The target is a DUF1127 domain-containing protein from Methylocystaceae. Its sequence, which may be one domain of the protein, is: MLCTTRTPRRRVRQVSTLDAMTESLRGLRARQDCVTEDDLKREGFTSAELAAHGEEARARVRRLEHAQAH

The binding site spans an arginine-rich loop near the N terminus, a helical stretch, and a second loop farther along the chain. The binder is a nanobody of 126 residues, starting from this sequence: QVQLVESGGGLVQAGGSLRLSCAASGRTDSISAIGWFRQAPGKEREIVGAIKWRAGITYYADSVRGRVTISRDYAQNTVYLQMNSLKPEDTAVYYCAADRRPSPHPSDDPSEYDYWGQGTQVTVSS

Here is the predicted structure of the unmutated complex.
Amino acid sequence: MLCTTRTPRRRVRQVSTLDAMTESLRGLRARQDCVTEDDLKREGFTSAELAAHGEEARARVRRLEHAQAH
Amino acid sequence: QVQLVESGGGLVQAGGSLRLSCAASGRTDSISAIGWFRQAPGKEREIVGAIKWRAGITYYADSVRGRVTISRDYAQNTVYLQMNSLKPEDTAVYYCAADRRPSPHPSDDPSEYDYWGQGTQVTVSS
Repeated sequence: MLCTTRTPRRRVRQVSTLDAMTESLRGLRARQDCVTEDDLKREGFTSAELAAHGEEARARVRRLEHAQAH
Repeated sequence: QVQLVESGGGLVQAGGSLRLSCAASGRTDSISAIGWFRQAPGKEREIVGAIKWRAGITYYADSVRGRVTISRDYAQNTVYLQMNSLKPEDTAVYYCAADRRPSPHPSDDPSEYDYWGQGTQVTVSS
């Protein structure tokens, strides 16, 4: 393997993919009623990440929104 | 193409506050994140904080945490940097920059940002 690895991109904050997806979904939900997979892809999540975490992230946001309403 | 223009810099006494603005124009739908950077004389540019363009999530460098707030006016495509409790060490040229690459987290590396404003000077006197 002769490919040169680029210097890894440093992150401002380190969180799990699920946590990051949950935060992005909450942010988008504050501004729009429907958040599509395309919206989340524009935030940088891959199709594989959406398949792995999308249902749980949406469930977390629903629970958070329910708790705030009560 | 994205154009960014900073404004709001100036001279302020230590302990004071200042709000910087970053007006974005052009293909603003292509922006993924806006980062605020600063560069003091003789030093490298360093991140102050960033905001995800659509989701509005904010991130802050440890050196300014608790003293700055980043927000966005979605109607005017303008991002603000509110700085409080200013110290002489905050003296620098402040830049906003746009990253077009989709990523769950904004980068703190200036080389990852494609478009830059001209910068606005902030000077904090003792």

Residues are numbered sequentially along each chain, not by an antibody scheme. Nothing here is measured in a laboratory; every structure and every outcome is a computed prediction.

In the starting complex, the binder's CDR2 forms salt bridges to target E43 through K52 and R54, while its A55 and I57 rest against the helical target residues E23, S24 and L28. In CDR3, P104 lies against target G44 and F45. Each mutant is built on the running best, initially this design, and compared with it.

## Mutant 1: S107T

The predicted grip of the S107T mutant on the target neither tightens nor loosens. Although the binder shifts, neither serine nor threonine at this CDR3 position keeps a lasting contact with the target. S107 stays.

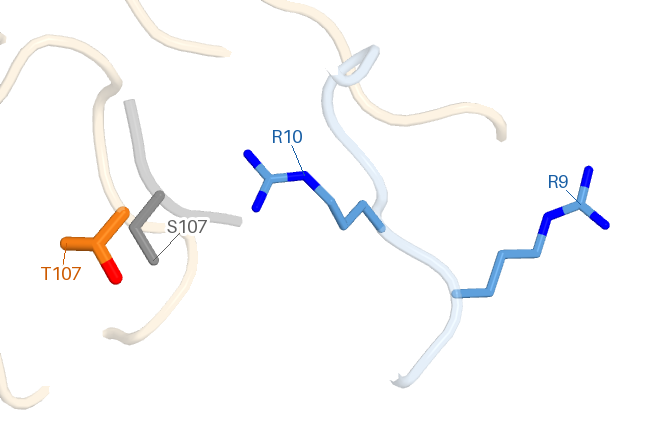
S107T near target R9 and R10, with the old side chain in gray, the new one in orange and target residues in blue. Here and below, any dashes link polar atoms that lie close in one sampled model; the text counts only contacts that most of the models share.

## Mutant 2: D99Q

D99Q is predicted to give a better binder. Neither residue at this CDR3 position holds the target, so the effect is presumably indirect. The binder repositions: its framework residues E46 and D62 gain, respectively, a salt bridge and a backbone hydrogen bond with target R11, while its R54 loses the bridge to target E43. D99Q is carried forward.

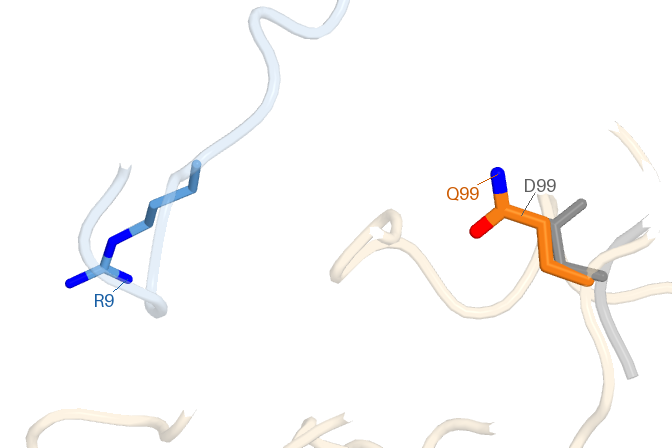
D99Q, shown with target R9.

## Mutant 3: P104Y

If P104Y is tested, it is expected to come out behind the running best. Tyrosine trades proline's contact with target G44 for packing against T17 and A20, and hydrogen-bonds to T17 and the E43 backbone. Elsewhere, binder E46 loses its salt bridge. The new contacts apparently fail to replace what the compact proline supplies.

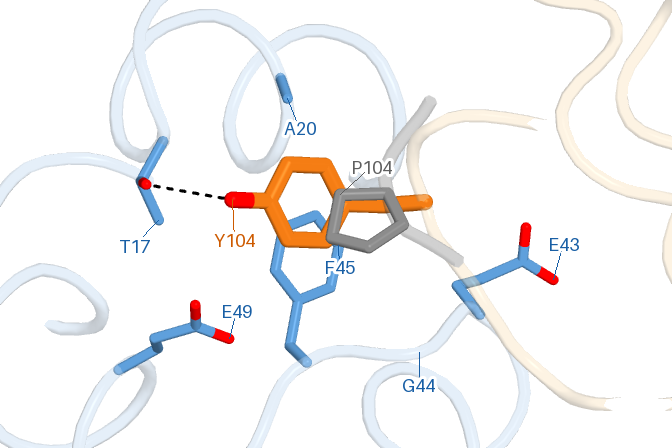
P104Y among target T17, A20, E43, G44 and F45.

## Mutant 4: P104Y and H105R

With P104Y and H105R together, modelled binding deteriorates relative to the running best. Tyrosine again leaves target G44. Binder H105 lies against target Q14 and V15 and hydrogen-bonds to the V15 backbone, whereas arginine only grazes V15. Neither substitution is kept.

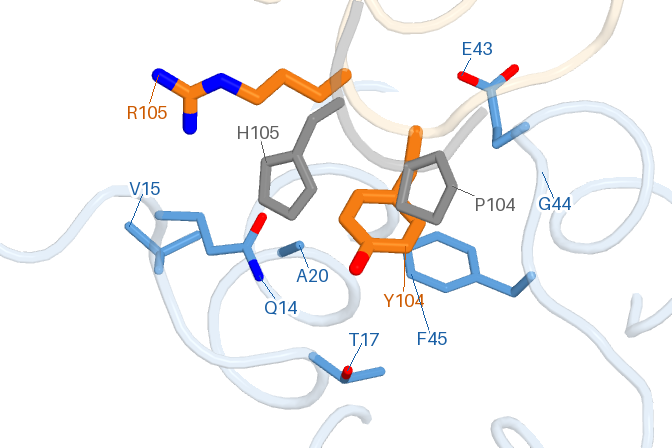
P104Y and H105R with target Q14, V15, A20 and F45.

## Mutant 5: I57A, S103Q and H105T

The computed consequence of I57A, S103Q and H105T is greatly strengthened binding. Alanine keeps isoleucine's contact with target E23, glutamine skims target E43 and G44 as serine does, and threonine touches the target more lightly than histidine. Binder R54 regains its bridge to target E43, and binder Y59 meets target V15. Smaller side chains may let their neighbors settle, but no single substitution can be credited. All three are carried forward.

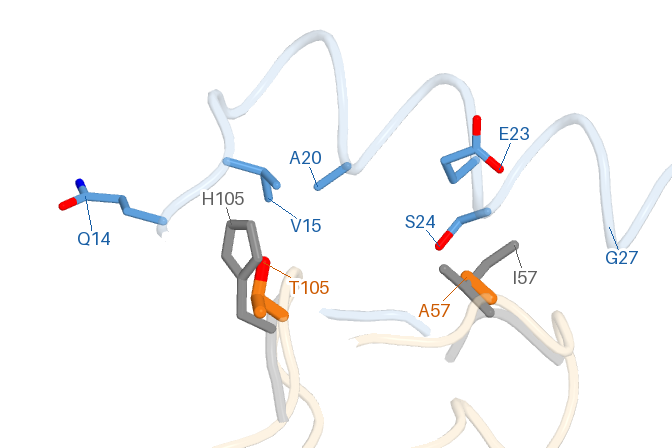
H105T and I57A with target Q14, V15, A20 and E23.

## Mutant 6: A57M, P104L and D108S

Once A57M, P104L and D108S are introduced, binding is expected to decrease. Methionine adds contact with target S24, and leucine still covers target G44 and F45, but serine gives up aspartate's hold on target R11 and V12. The binder also shifts, and the cause cannot be assigned to one position. The running best stands.

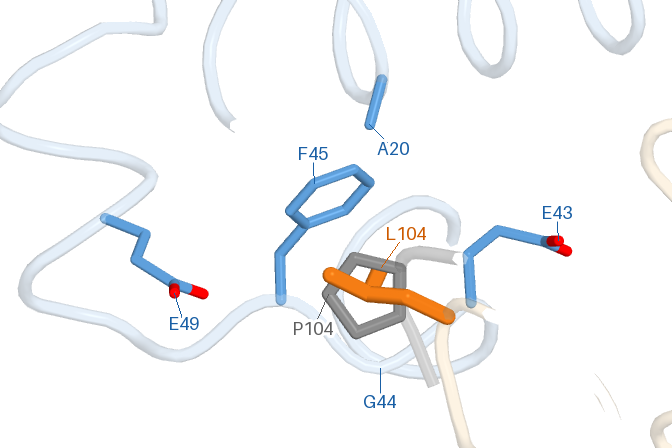
P104L beside target E43, G44 and F45.

## Mutant 7: A57I and P104Y

The modelled grip of the mutant carrying A57I and P104Y loosens. Isoleucine reaches target S24, which binder A55 now leaves, and tyrosine again exchanges target G44 for T17 and A20. Because P104Y is unfavorable alone, this says little about position 57. Both are discarded.

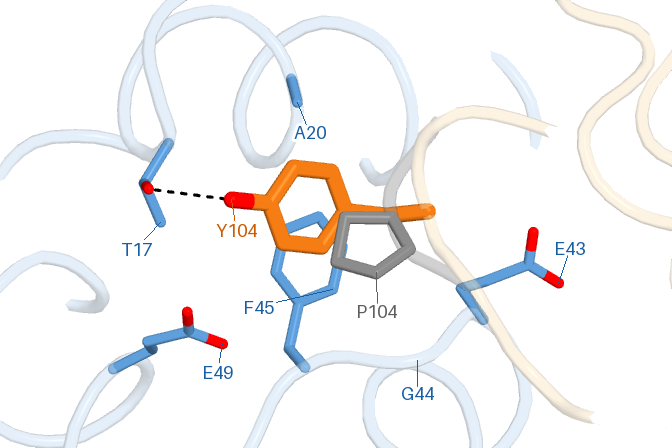
P104Y with target T17, A20, G44 and F45.

## Mutant 8: Y59M and P102N

Y59M with P102N is predicted to make a worse binder. Methionine lies against target V12 where tyrosine meets V15. Asparagine turns proline's glancing contacts into a hydrogen bond to the target R42 backbone and packing against E43. Losing the aromatic ring or proline's rigidity could outweigh that gain, and neither substitution is retained.

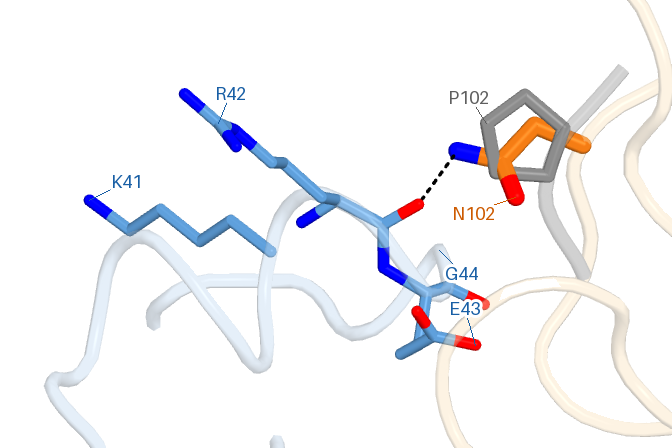
P102N near target K41, R42, E43 and G44.

## Mutant 9: T105I

If T105I is tested, the prediction is that it comes out level with the running best. Isoleucine sits against target V15 and A20, which threonine only brushes, but binder D62 loses its backbone hydrogen bond to target R11. The changes may cancel, and T105 stays.

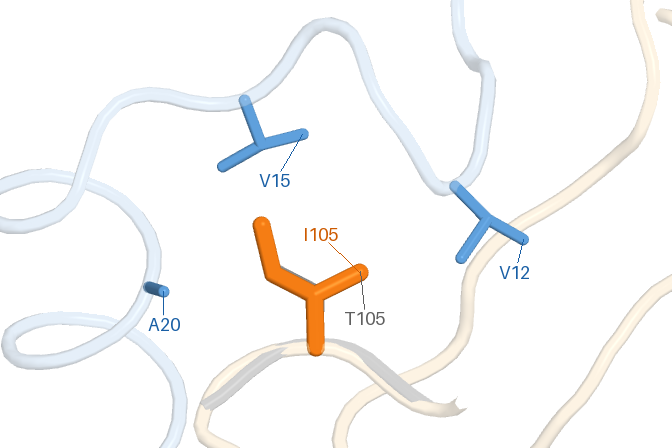
T105I with target V12, V15 and A20.

## Mutant 10: P104W

For P104W, predicted binding deteriorates sharply. Tryptophan keeps target G44 and F45, spreads onto S16, T17 and A20, and hydrogen-bonds to E49. These contacts do not explain the loss. Proline's restraint of the CDR3 backbone may matter more than added surface, and P104 is retained.

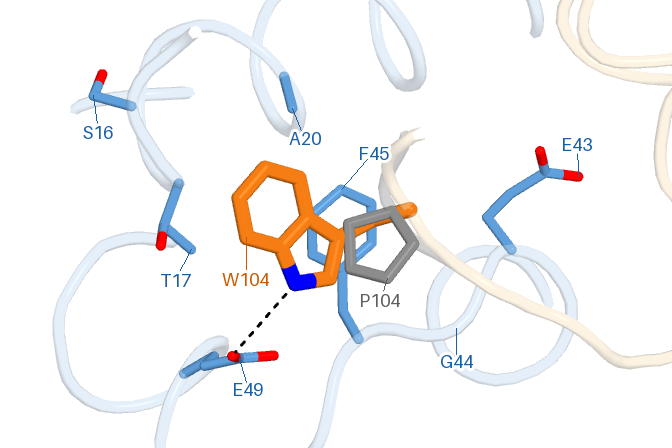
P104W among target S16, T17, A20, F45 and E49.

## Mutant 11: R54E and D108S

The predicted consequence of R54E and D108S is strengthened binding. Binder R54 bridges to target E43 but also lies close to the positive R42. Glutamate removes both the bridge and that likely repulsion, and only skirts the target. Serine hydrogen-bonds to the backbone of target V12, where aspartate bonds to that of R11. In the framework, E46 gains a salt bridge to target R10, and Y60 pairs its backbone with target R13. The substitutions cannot be judged separately, and both are carried forward.

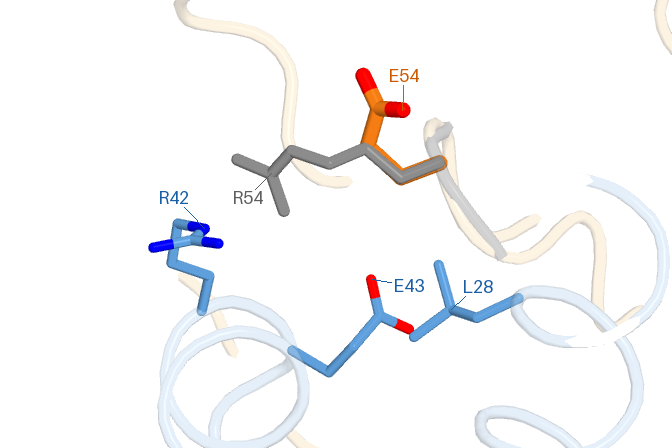
R54E beside target L28, R42 and E43.

## Mutant 12: D109F

With D109F in place, binding is expected to stay level with the running best. Aspartate has no lasting partner, whereas phenylalanine reaches target R6, T7 and P8. Packing so near the chain's end may be worth little, and D109 stays.

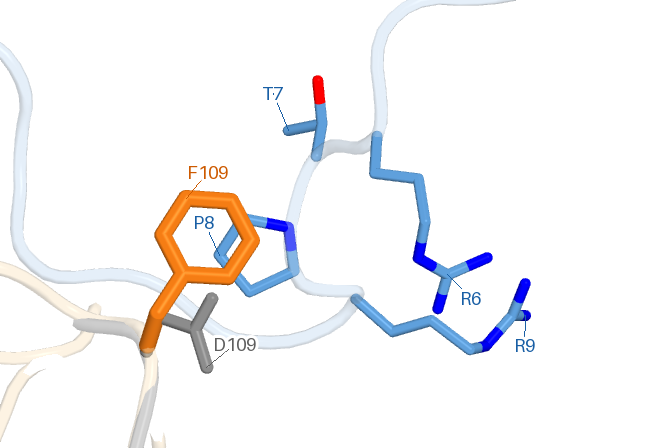
D109F with target R6, T7, P8 and R9.

## Mutant 13: A55I, S108N and D109Q

With A55I, S108N and D109Q, the computed grip loosens greatly. Binder A55 fits against target S24 and L28; isoleucine also meets G27 and E43, possibly crowding the helix. Asparagine loses serine's hydrogen bond to target V12, position 109 remains unengaged, and binder E46 releases target R10. The effects cannot be separated, and all three are dropped.

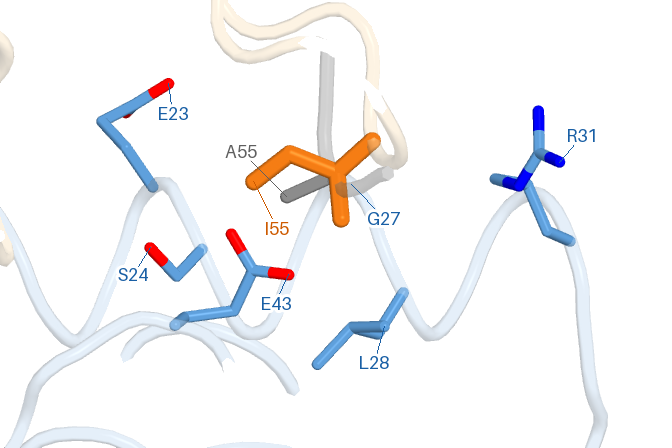
A55I against target S24, G27, L28 and E43.

## Mutant 14: Q99D, P104Y and T105R

Q99D, P104Y and T105R are predicted to give a far worse binder. Tyrosine adds hydrogen bonds to target T17 and E49, and arginine bonds to the target V15 backbone, but binder K52 loses its salt bridge to target E43. Undoing D99Q and replacing proline may both contribute. The running best is unchanged.

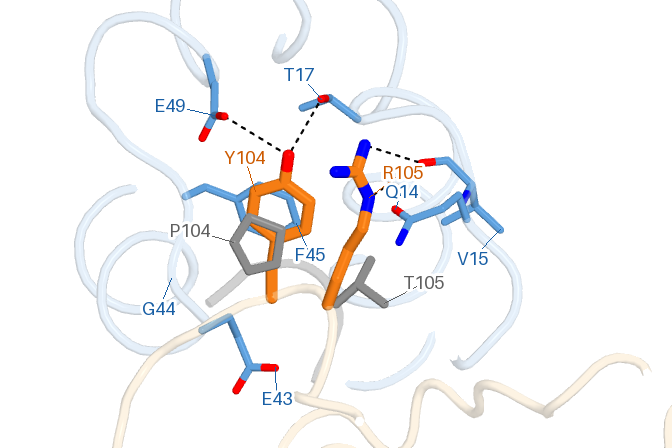
P104Y and T105R with target V15, T17, F45 and E49.

## Mutant 15: P104L

Tested alone, P104L is expected to fall behind the running best. Leucine keeps target F45 and gains T17 but leaves G44. An aliphatic replacement thus loses ground as the aromatic ones do, suggesting that proline's small, rigid ring is what suits this spot. P104 stays.

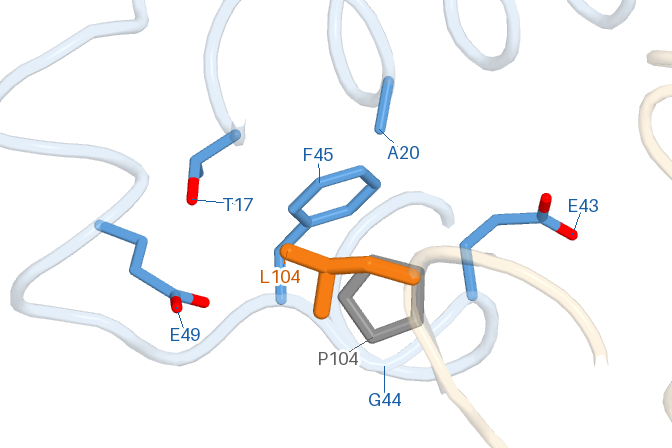
P104L near target T17, G44 and F45.

## Mutant 16: A55M

For A55M, modelled binding deteriorates greatly. Methionine retains alanine's contacts with target S24 and L28 and extends to E23 and G27. This lone substitution suggests that there is little room between CDR2 and the helix, consistent with the mutant containing A55I. Alanine is kept.

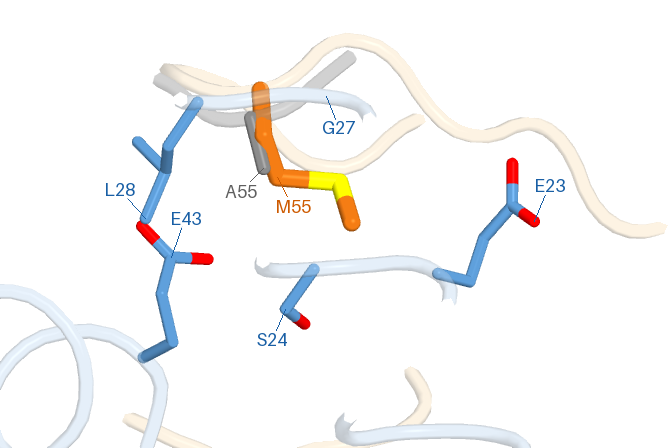
A55M against target E23, S24, G27 and L28.

## Mutant 17: A55Y, Y59W and S108L

The computed consequence of A55Y, Y59W and S108L is greatly weakened binding. The original residues contact the target's helix and arginine-rich loop, but the mutant cannot be placed reliably, so its contacts are unknown. Excess bulk is a plausible cause, and none is adopted.

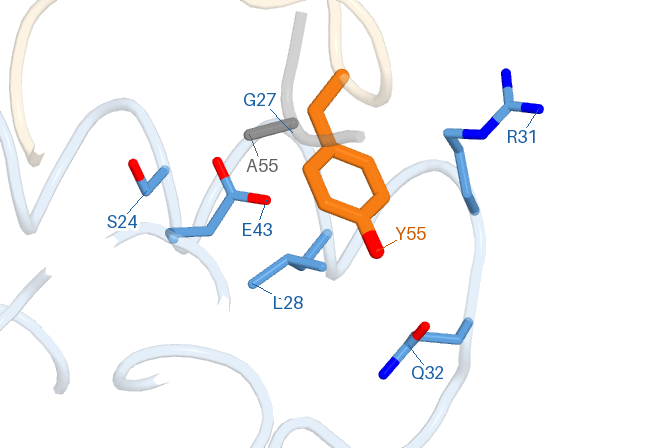
A55Y with target S24, G27, L28 and R31.

## Mutant 18: Y59F, P102V and P104M

Once Y59F, P102V and P104M are introduced, binding is expected to decrease steeply. Phenylalanine keeps target V12 and V15 and adds A20, valine leans on target E43, and methionine trades target G44 for T17 and A20. Removing both prolines may make CDR3 too flexible, though this mutant isolates no cause. It is set aside.

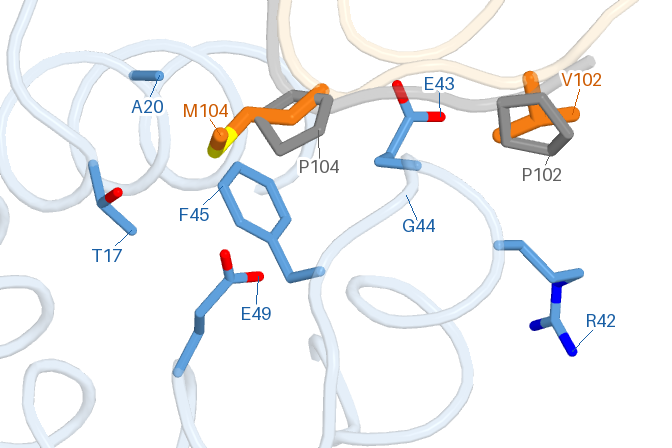
P104M and P102V with target T17, A20, E43 and F45.

## The final design

The best design overall is mutant 11, which carries R54E, I57A, D99Q, S103Q, H105T and D108S. It is predicted to bind far better than the starting nanobody, and its interface is modelled with confidence.

Its sequence is: QVQLVESGGGLVQAGGSLRLSCAASGRTDSISAIGWFRQAPGKEREIVGAIKWEAGATYYADSVRGRVTISRDYAQNTVYLQMNSLKPEDTAVYYCAAQRRPQPTPSSDPSEYDYWGQGTQVTVSS

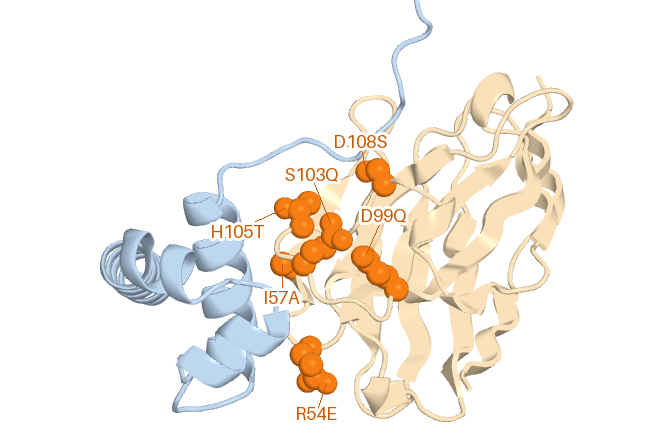
The whole final complex, with the target in pale blue, the binder in pale orange and side chains that differ from the start as orange spheres.

The predictions favor a binder that meets the target's arginine-rich loop with acidic side chains, backbone hydrogen bonds and hydrophobic packing. Binder E46 and D62 form salt bridges with target R10 and R13, binder Y60 and S108 bond to the loop's backbone, and binder I47 and Y59 cover target V12. Farther along, binder Y74 rests on target R31, and the positive binder K52 pairs with target E43. Glutamine is favored over aspartate at binder position 99, even without a steady contact.

Against the helix and the second loop, the predictions favor compact binder residues: alanine at 55 facing target S24 and L28, proline at 104 on target G44 and F45, and, less certainly, alanine at 57. The changes to avoid are enlarging A55 and replacing P104 with something bulkier. Every mutant that does either is predicted to bind more weakly, even when the new side chain touches more of the target.